Designing a minibinder for MD-2-related lipid-recognition protein-like protein

The target is MD-2-related lipid-recognition protein-like protein, from Calanoida.

Target sequence: MKLQLSVLFSLLGLLGCMEAKLCFEECSDVGALQNVEIHGCYRRSTYPHKQNFRCRGRVGPPCTVVRGQTVYLDLKWTAGGFTNITQDVVWQSGFLDLPWAGMETDICKYTNNGSACSQPGIQGETNHLMFPIYISEYYPAGKYNLKWKIMEHPSLAELTCFLFTIKIV

Starting binder sequence: MRSATERIRDFSRENAPLFSSPDEFYGFEAKVAKEVFKNSSSVRTEEEMEELYKRTFRRLYREKRRAQ

A model of the two together, with the target as the first chain:
């Protein structure tokens, strides 16, 4: 029993070590975004905590995700108010935005533990998105620049917009 | 009034049945996107980007079929 529990703690510890602080840049002026993390990605750490890199916007080592795995975007923001909630996710390069067409757009079942499908988002309250991202084994390896937007309806307010980079291996 | 991004999503959705699985399709789309970005230096408008995307999609799909 202790060996089984030790293995579980080791796996949970590994998952905790795979939680990486995301270097991101906001593309909205209102500052509604409170927190952004991706669970299940990692960064190479060759130095102790006192030499941990610091993000300057999205500048910093990218969060590495492994093909065939599911990672989770963990996002908190201050709501502007909504009866429905969607997201718009694009791959970005300079001027060009191309949709991540496989990305689910209706996110109510991932917002506030699914209560956003039946309850409105109240202005000023914290909302929490926990969104699963499956990383296909067919994706080419490399760096991907992403722009992630939360769309609050009916206002269509884009209060939450952020840019970040992931590395798919 | 639909954006180029929305029209590209519609194009992708219409072509998803060409693939044996959603996973294979999404990986193919990632390949198309990277190829578009690589060949995009002269693109100045969303309409030009949309057309480049569709041309690239069709070209890579034809190449995929020939390599079977």
């Amino acid at each position: 029993m202790k060996l089984q529990l030790s293995v579980l703690f080791s796996l949970l510890g590994l998952l905790g070590c795979m939680e990486a602080k995301l270097c991101f840049e906001e593309c909205s002026d209102v500052g509604a975004l409170q927190n952004v993390e991706i669970h299940g990605c990692y960064r190479r750490s060759t130095y102790p905590h006192k030499q941990n890199f610091r993000c300057r916007g999205r500048v910093g080592p990218p969060c590495t995700v492994v093909r065939g795995q599911t990672v989770y975007l963990d996002l908190k923001w201050t709501a502007g108010g909504f009866t429905n909630i969607t997201q718009d996710v694009v791959w970005q390069s300079g001027f060009l935005d191309l949709p991540w067409a496989g990305m689910e757009t209706d996110i109510c079942k991932y917002t506030n533990n699914g209560s956003a499908c039946s309850q409105p988002g109240i202005q000023g309250e914290t909302n929490h998105l926990m969104f699963p991202i499956y990383i296909s084994e067919y994706y080419p390896a490399g760096k991907y620049n992403l722009k992630w937007k939360i769309m609050e309806h009916p206002s269509l307010a884009e209060l939450t917009c952020f840019l970040f980079t992931i590395k798919i291996v | 009034m639909r954006s180029a991004t929305e029209r590209i999503r519609d194009f992708s959705r219409e072509n998803a049945p060409l693939f044996s699985s959603p996973d294979e399709f999404y990986g193919f789309e990632a390949k198309v996107a990277k190829e578009v970005f690589k060949n995009s230096s002269s693109v100045r408008t969303e309409e030009e980007m949309e057309e480049l995307y569709k041309r690239t999609f069709r070209r890579l799909y034809r190449e995929k079929r020939r390599a079977q």

The structures and binding effects described here, however plausible, are computed and have not been measured.

The starting binder serves as the reference, the best design so far, on which each candidate is built. The first mutation is R to E at position 9, in helix 1, where the arginine forms a salt bridge with target D88 and touches P99. How is predicted binding affected?

Result: It isn't, really, and the reference stays. The glutamate keeps the P99 contact and loses the salt bridge, which suggests that this charge pair is dispensable here.

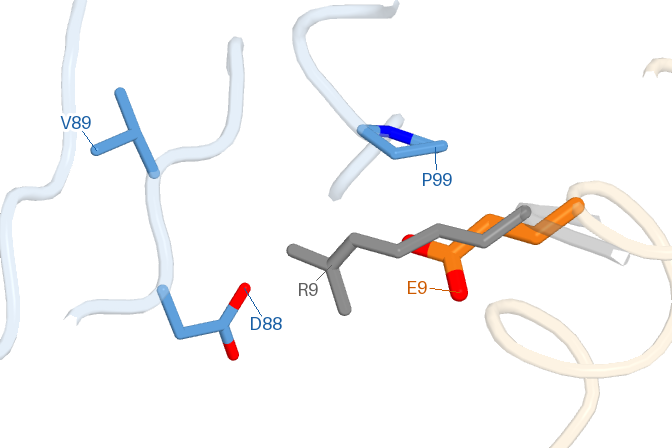
R to E at position 9 near target D88 and P99, with the old side chain gray, the new one orange and target residues blue. These views use one predicted model apiece and draw its polar contacts as dashes; the text goes by what most predictions agree on, which may be fewer bonds.

Binder E29, in helix 2, rests against target A101. Statement: E to P at position 29 would impair recognition of the target. True?

Result: True, predicted recognition is impaired. Proline still meets A101, but binder F37 and M49 lose some contacts. Proline lacks a backbone amide hydrogen and may distort the helix.

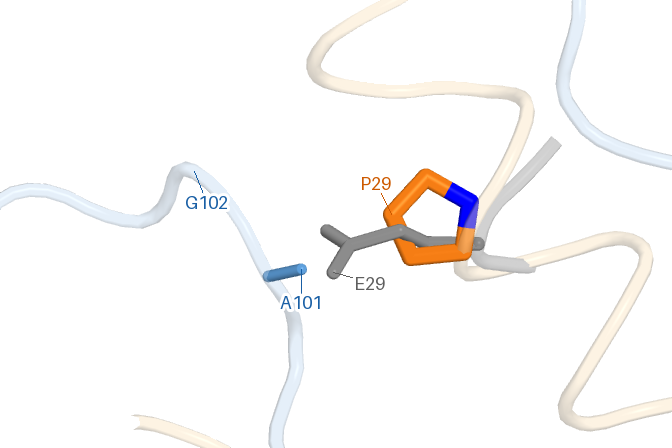
E to P at position 29, beside target A101 and G102.

This candidate combines D to V at position 23 with S to M at position 40. In helix 2, D23 hydrogen-bonds to target S136 and touches Y134 and Y138; the binder's loop residue S40 grazes target L96. Does the pair affect binding?

Result: It seems to: predicted binding weakens. No reliable bound arrangement emerges, so neither mutation can be singled out.

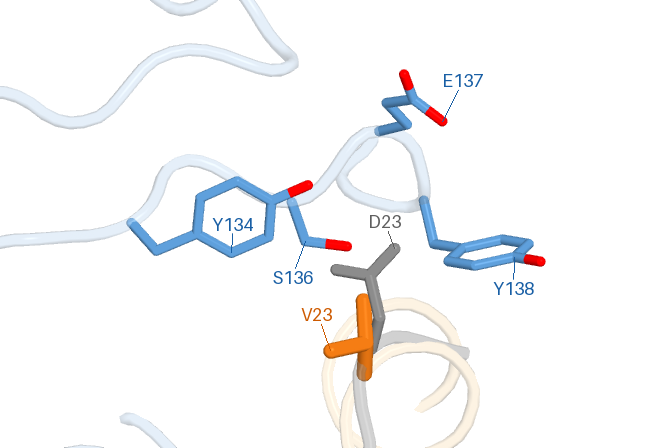
D to V at position 23, near target Y134, S136 and Y138.

Binder E24, in helix 2, lies against target Y138. Is E to I at position 24 predicted to improve on the reference?

Result: Yes, by a wide margin, and this candidate becomes the reference. Isoleucine touches the same tyrosine, and its nonpolar side chain probably suits the aromatic ring better than a charged one does.

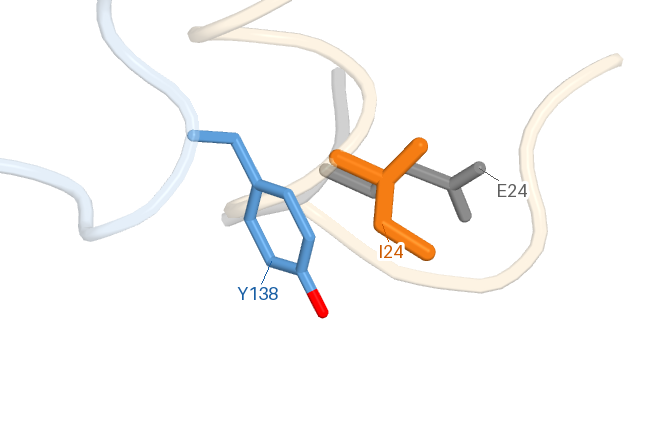
E to I at position 24, beside target Y138.

Binder T5, in helix 1, touches target P99, and V36, in helix 2, touches target L98. Can a candidate with T to N at position 5 and V to K at position 36 out-bind the reference?

Result: No, it is predicted to fall far short, and its placement on the target is uncertain. More polar side chains may fit these nonpolar partners poorly, though either mutation could be responsible.

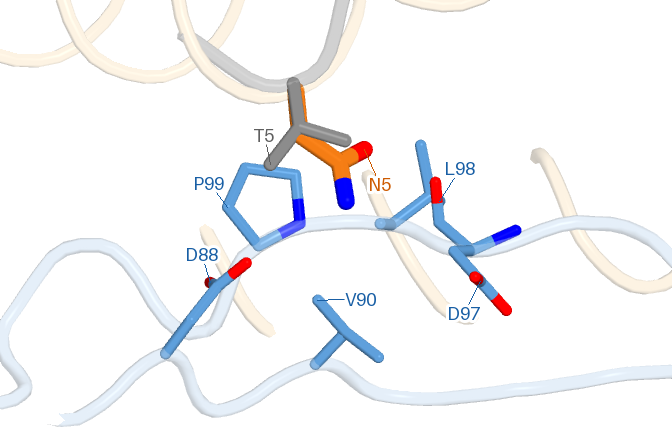
T to N at position 5, laid onto the earlier design's pose, near target D97, L98 and P99.

In helix 2, Y26 contacts target G102 and Y139, while K34 lies against target P140 and Y144 and hydrogen-bonds to the K143 backbone. Could Y to I at position 26 with K to A at position 34 boost affinity?

Result: No, the pair is expected to reduce binding. I26 keeps the tyrosine's partners and adds target A101, whereas A34 makes no lasting contact. Losing the lysine's reach is a plausible cause.

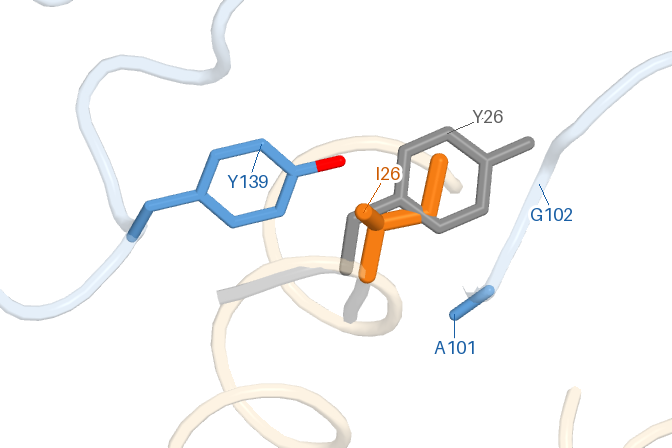
Y to I at position 26, near target A101, G102 and Y139.

Binder A30, in helix 2, sits among target W91, Y139 and P140. How is predicted binding affected by A to L at position 30?

Result: Negatively. Leucine keeps those neighbours and adds target Y144, but binder K34 loses its hydrogen bond to the target's K143 backbone. The extra bulk probably crowds a snug site.

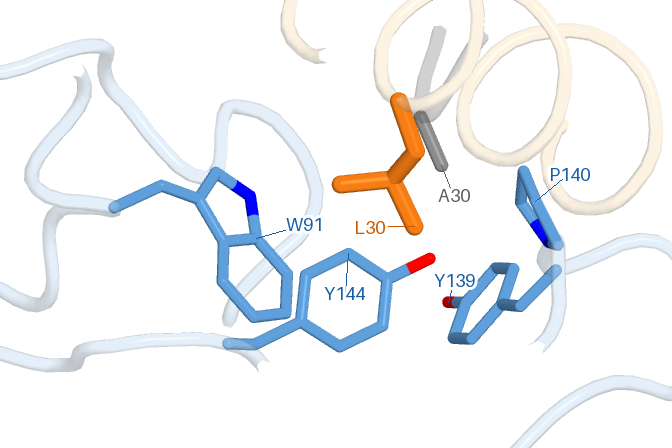
A to L at position 30, among target W91, Y139, P140 and Y144.

In the reference, R9 pairs with target D88, hydrogen-bonds to the V89 backbone and touches P99. Statement: R to Y at position 9 would impair recognition. True?

Result: True, predicted recognition suffers badly. Tyrosine touches target P99 and A101 but makes neither polar interaction. Since glutamate gives up the salt bridge harmlessly in the starting design, the bulky ring or the lost backbone bond may matter more than charge.

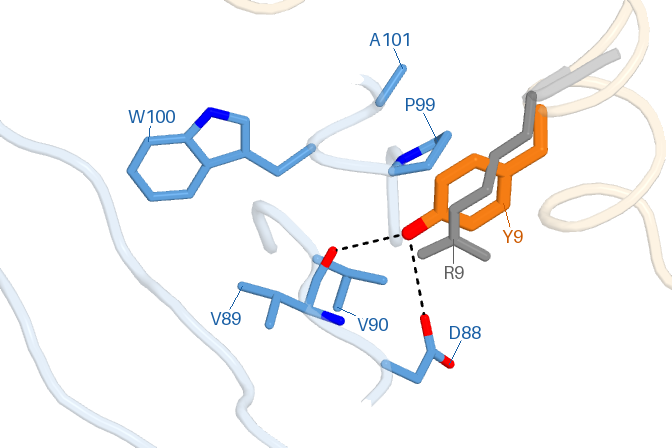
R to Y at position 9, near target D88, V89, P99 and A101.

The mutation A to R at position 30 replaces the methyl group facing target W91, Y139 and P140. Does it affect binding?

Result: It seems to: predicted binding weakens sharply, and the binder cannot be placed with confidence. As with leucine, size is a likely problem, perhaps compounded by burying a charge.

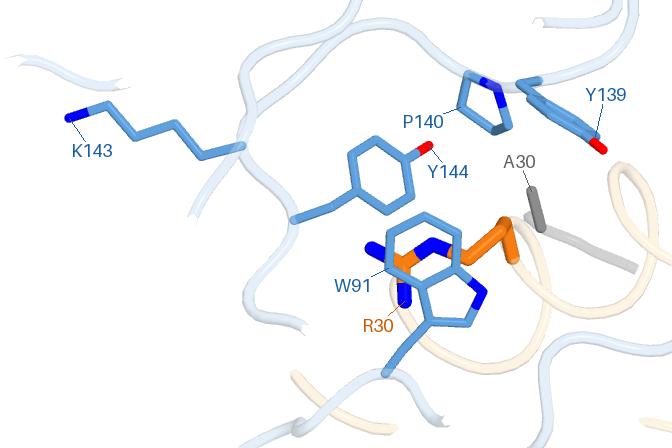
A to R at position 30, near target W91, Y139 and P140.

Binder I8, in helix 1, touches target P99. Binder D23 meets target Y134 and Y138, and its backbone hydrogen-bonds to S136. Is I to D at position 8 with D to F at position 23 predicted to be an improvement?

Result: No, it is a large step backward, with no dependable structure to explain it. Both candidates that replace D23 lose ground, but each carries a second mutation.

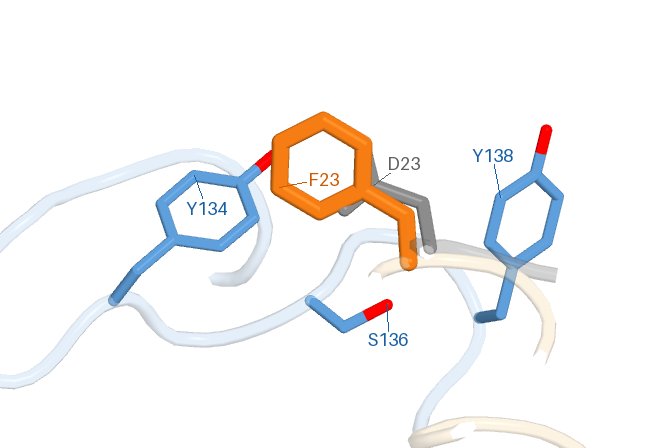
D to F at position 23, near target Y134, S136 and Y138.

In helix 2, A33 rests on target W91, and K34 engages target P140, Y144 and the K143 backbone. Can a candidate with A to M at position 33 and K to R at position 34 out-bind the reference?

Result: No, it is predicted to fall short. The binder shifts: M33 touches target W91 and W100, and R34 touches target Y138 and P140 without the backbone bond. Binder Y26 gains hydrogen bonds, but D23 and I24 leave target Y138, and A30 leaves target W91. Larger side chains may push the helix out of a better position.

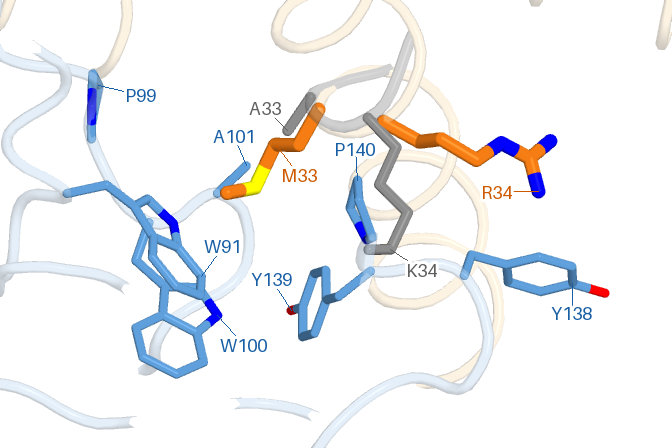
A to M at position 33 and K to R at position 34, with the old binder laid onto the new pose, near target W91, W100, Y138 and P140.

Binder F37, in helix 2, spreads across target W91, Q92, S93, L96 and L98, while A30 faces target W91, Y139 and P140. Could A to F at position 30 with F to S at position 37 boost affinity?

Result: No, predicted binding drops steeply. F30 trades target W91 for W100, A101 and Y144, S37 only brushes target S93, and binder V36 and M49 lose target L98. Both crowding and lost hydrophobic contact may contribute.

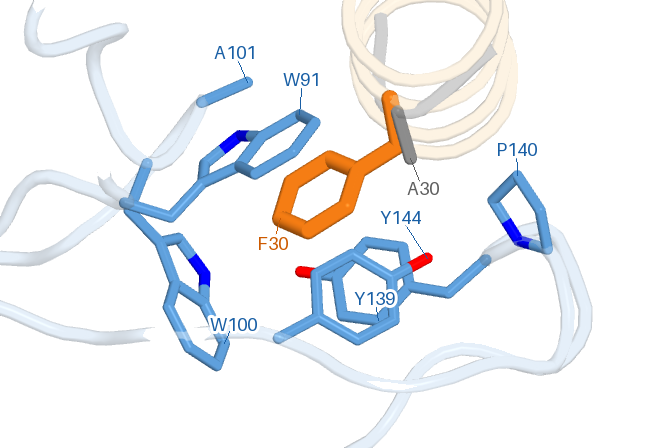
A to F at position 30, near target W91, W100, Y139 and Y144.

The single mutation F to L at position 37 replaces the ring that spans target W91, Q92, S93, L96 and L98. How is predicted binding affected?

Result: Negatively. Leucine retains only S93 and L98. Being hydrophobic is apparently not enough, and the patch seems to need the breadth of a ring.

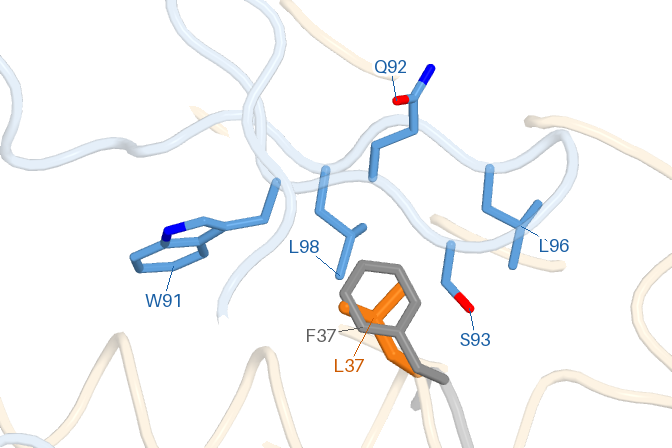
F to L at position 37, near target W91, Q92, S93, L96 and L98.

Binder Y26 touches target G102 and Y139. Statement: Y to I at position 26, on its own, would impair recognition. True?

Result: Not true; predicted recognition stays about steady, and the reference is kept. Isoleucine holds target Y139 and exchanges G102 for A101 and S136. This points to K to A at position 34 as the costly half of the earlier pair.

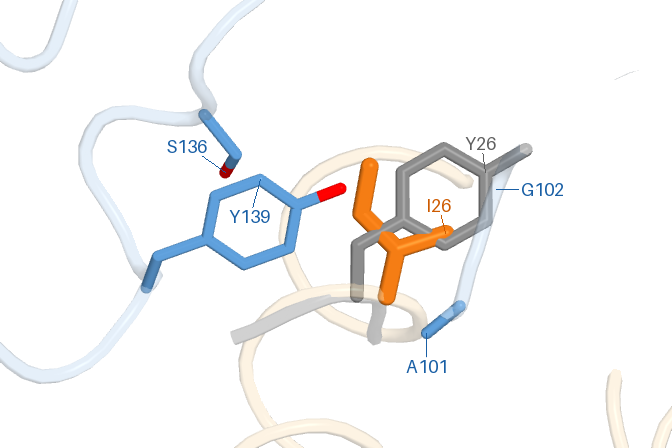
Y to I at position 26, near target A101, G102, S136 and Y139.

V43, in a binder loop, leans on target L96. Does V to A at position 43 affect binding?

Result: It seems to: predicted binding weakens. Alanine only skims target F95 and L96, probably because it is too short to preserve the hydrophobic contact.

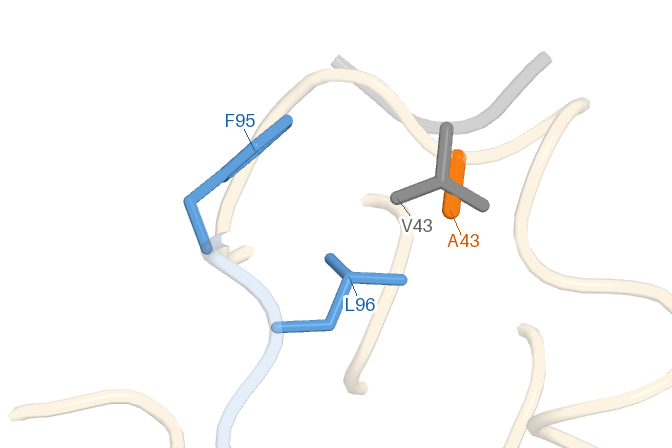
V to A at position 43, beside target F95 and L96.

Binder S12, in helix 1, scarcely reaches target A101. Is S to Q at position 12 predicted to improve on the reference?

Result: Yes, and this candidate becomes the reference. Glutamine settles against A101 and hydrogen-bonds to the target's P99 backbone, while binder E29 also gains contact with A101. The longer side chain appears to bridge a gap that serine cannot.

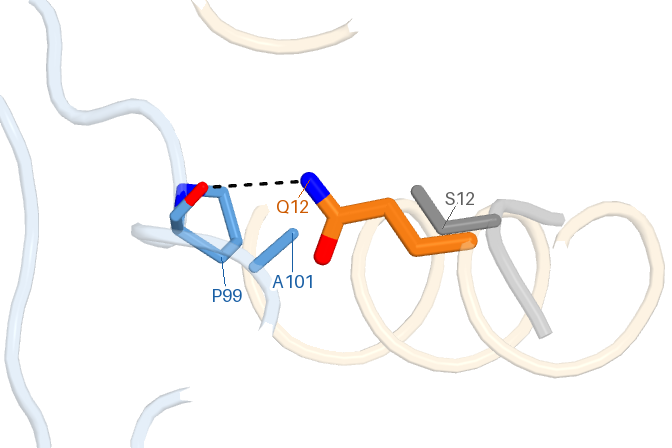
S to Q at position 12, beside target P99 and A101.

The mutation I to E at position 24 restores the starting residue where isoleucine touches target Y138. Can this candidate out-bind the reference?

Result: No, it is predicted to fall short. Glutamate still touches Y138, again suggesting that the chemistry of the contact matters.

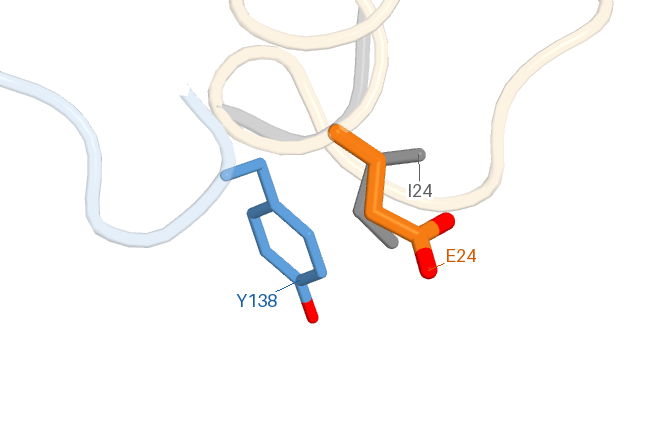
I to E at position 24, beside target Y138.

Binder T5 touches target P99, and binder E29 touches target A101. Could T to V at position 5 with E to A at position 29 boost affinity?

Result: Yes, the pair is expected to boost binding, and both mutations enter the reference. V5 keeps P99 and adds target D97, while A29 hardly meets A101. Valine may suit the proline ring, and alanine favors helices, but their contributions cannot be separated.

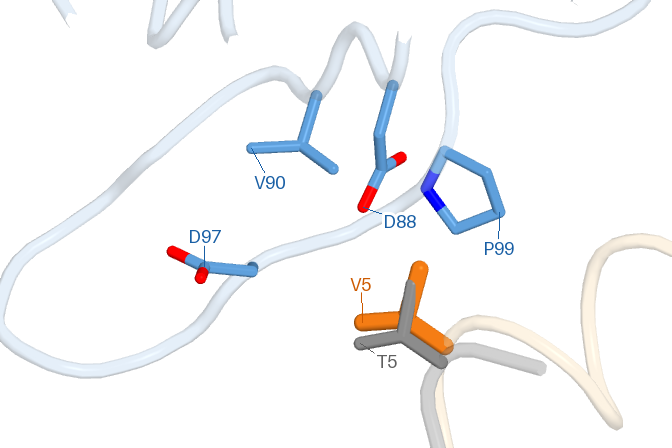
T to V at position 5, near target D97 and P99.

In helix 2, I24 rests on target Y138 and K31 on target P140. How is predicted binding affected by I to E at position 24 with K to S at position 31?

Result: It isn't, really, and the reference stays. E24 keeps Y138, S31 only grazes P140, and binder D23 loses its contact and hydrogen bond with target Y134. These contacts do not explain why glutamate is tolerated here; the advantage of isoleucine may depend on the surrounding sequence.

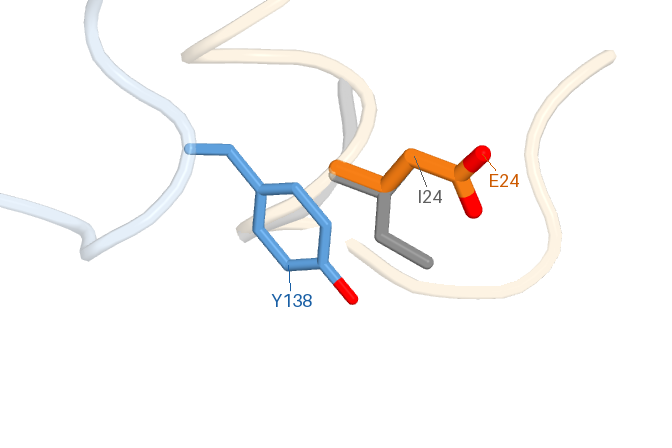
I to E at position 24, shown with target Y138.

The best design carries T to V at position 5, S to Q at position 12, E to I at position 24 and E to A at position 29. It is predicted to bind far better than the start, with a confidently modelled interface.

Final binder sequence: MRSAVERIRDFQRENAPLFSSPDIFYGFAAKVAKEVFKNSSSVRTEEEMEELYKRTFRRLYREKRRAQ

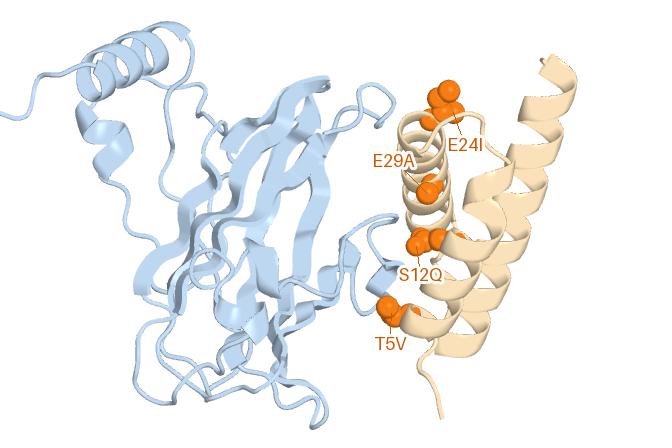
The whole final complex, with the target pale blue, the binder pale orange and side chains that differ from the start as orange spheres.

The predictions favor a binder that covers the target's aromatic and nonpolar surface without crowding it. Helix 2 carries much of the interface. It does best with a broad aromatic ring at position 37 over target W91, L96 and L98, a small residue at 30, and a lysine at 34 that reaches the target's K143 backbone. Isoleucine at 24 is favored against target Y138 in most settings, and position 26 accepts tyrosine or isoleucine. Elsewhere, the predictions favor valine at 43 against target L96 and glutamine at 12 reaching the target's P99 backbone.

Support for nonpolar residues at binder positions 5, 8 and 36, aspartate at 23 and alanine at 29 and 33 is weaker, since it comes from paired mutations. The predictions argue against proline at 29, bulk at 30, tyrosine at 9, and shorter side chains at 34, 37 or 43.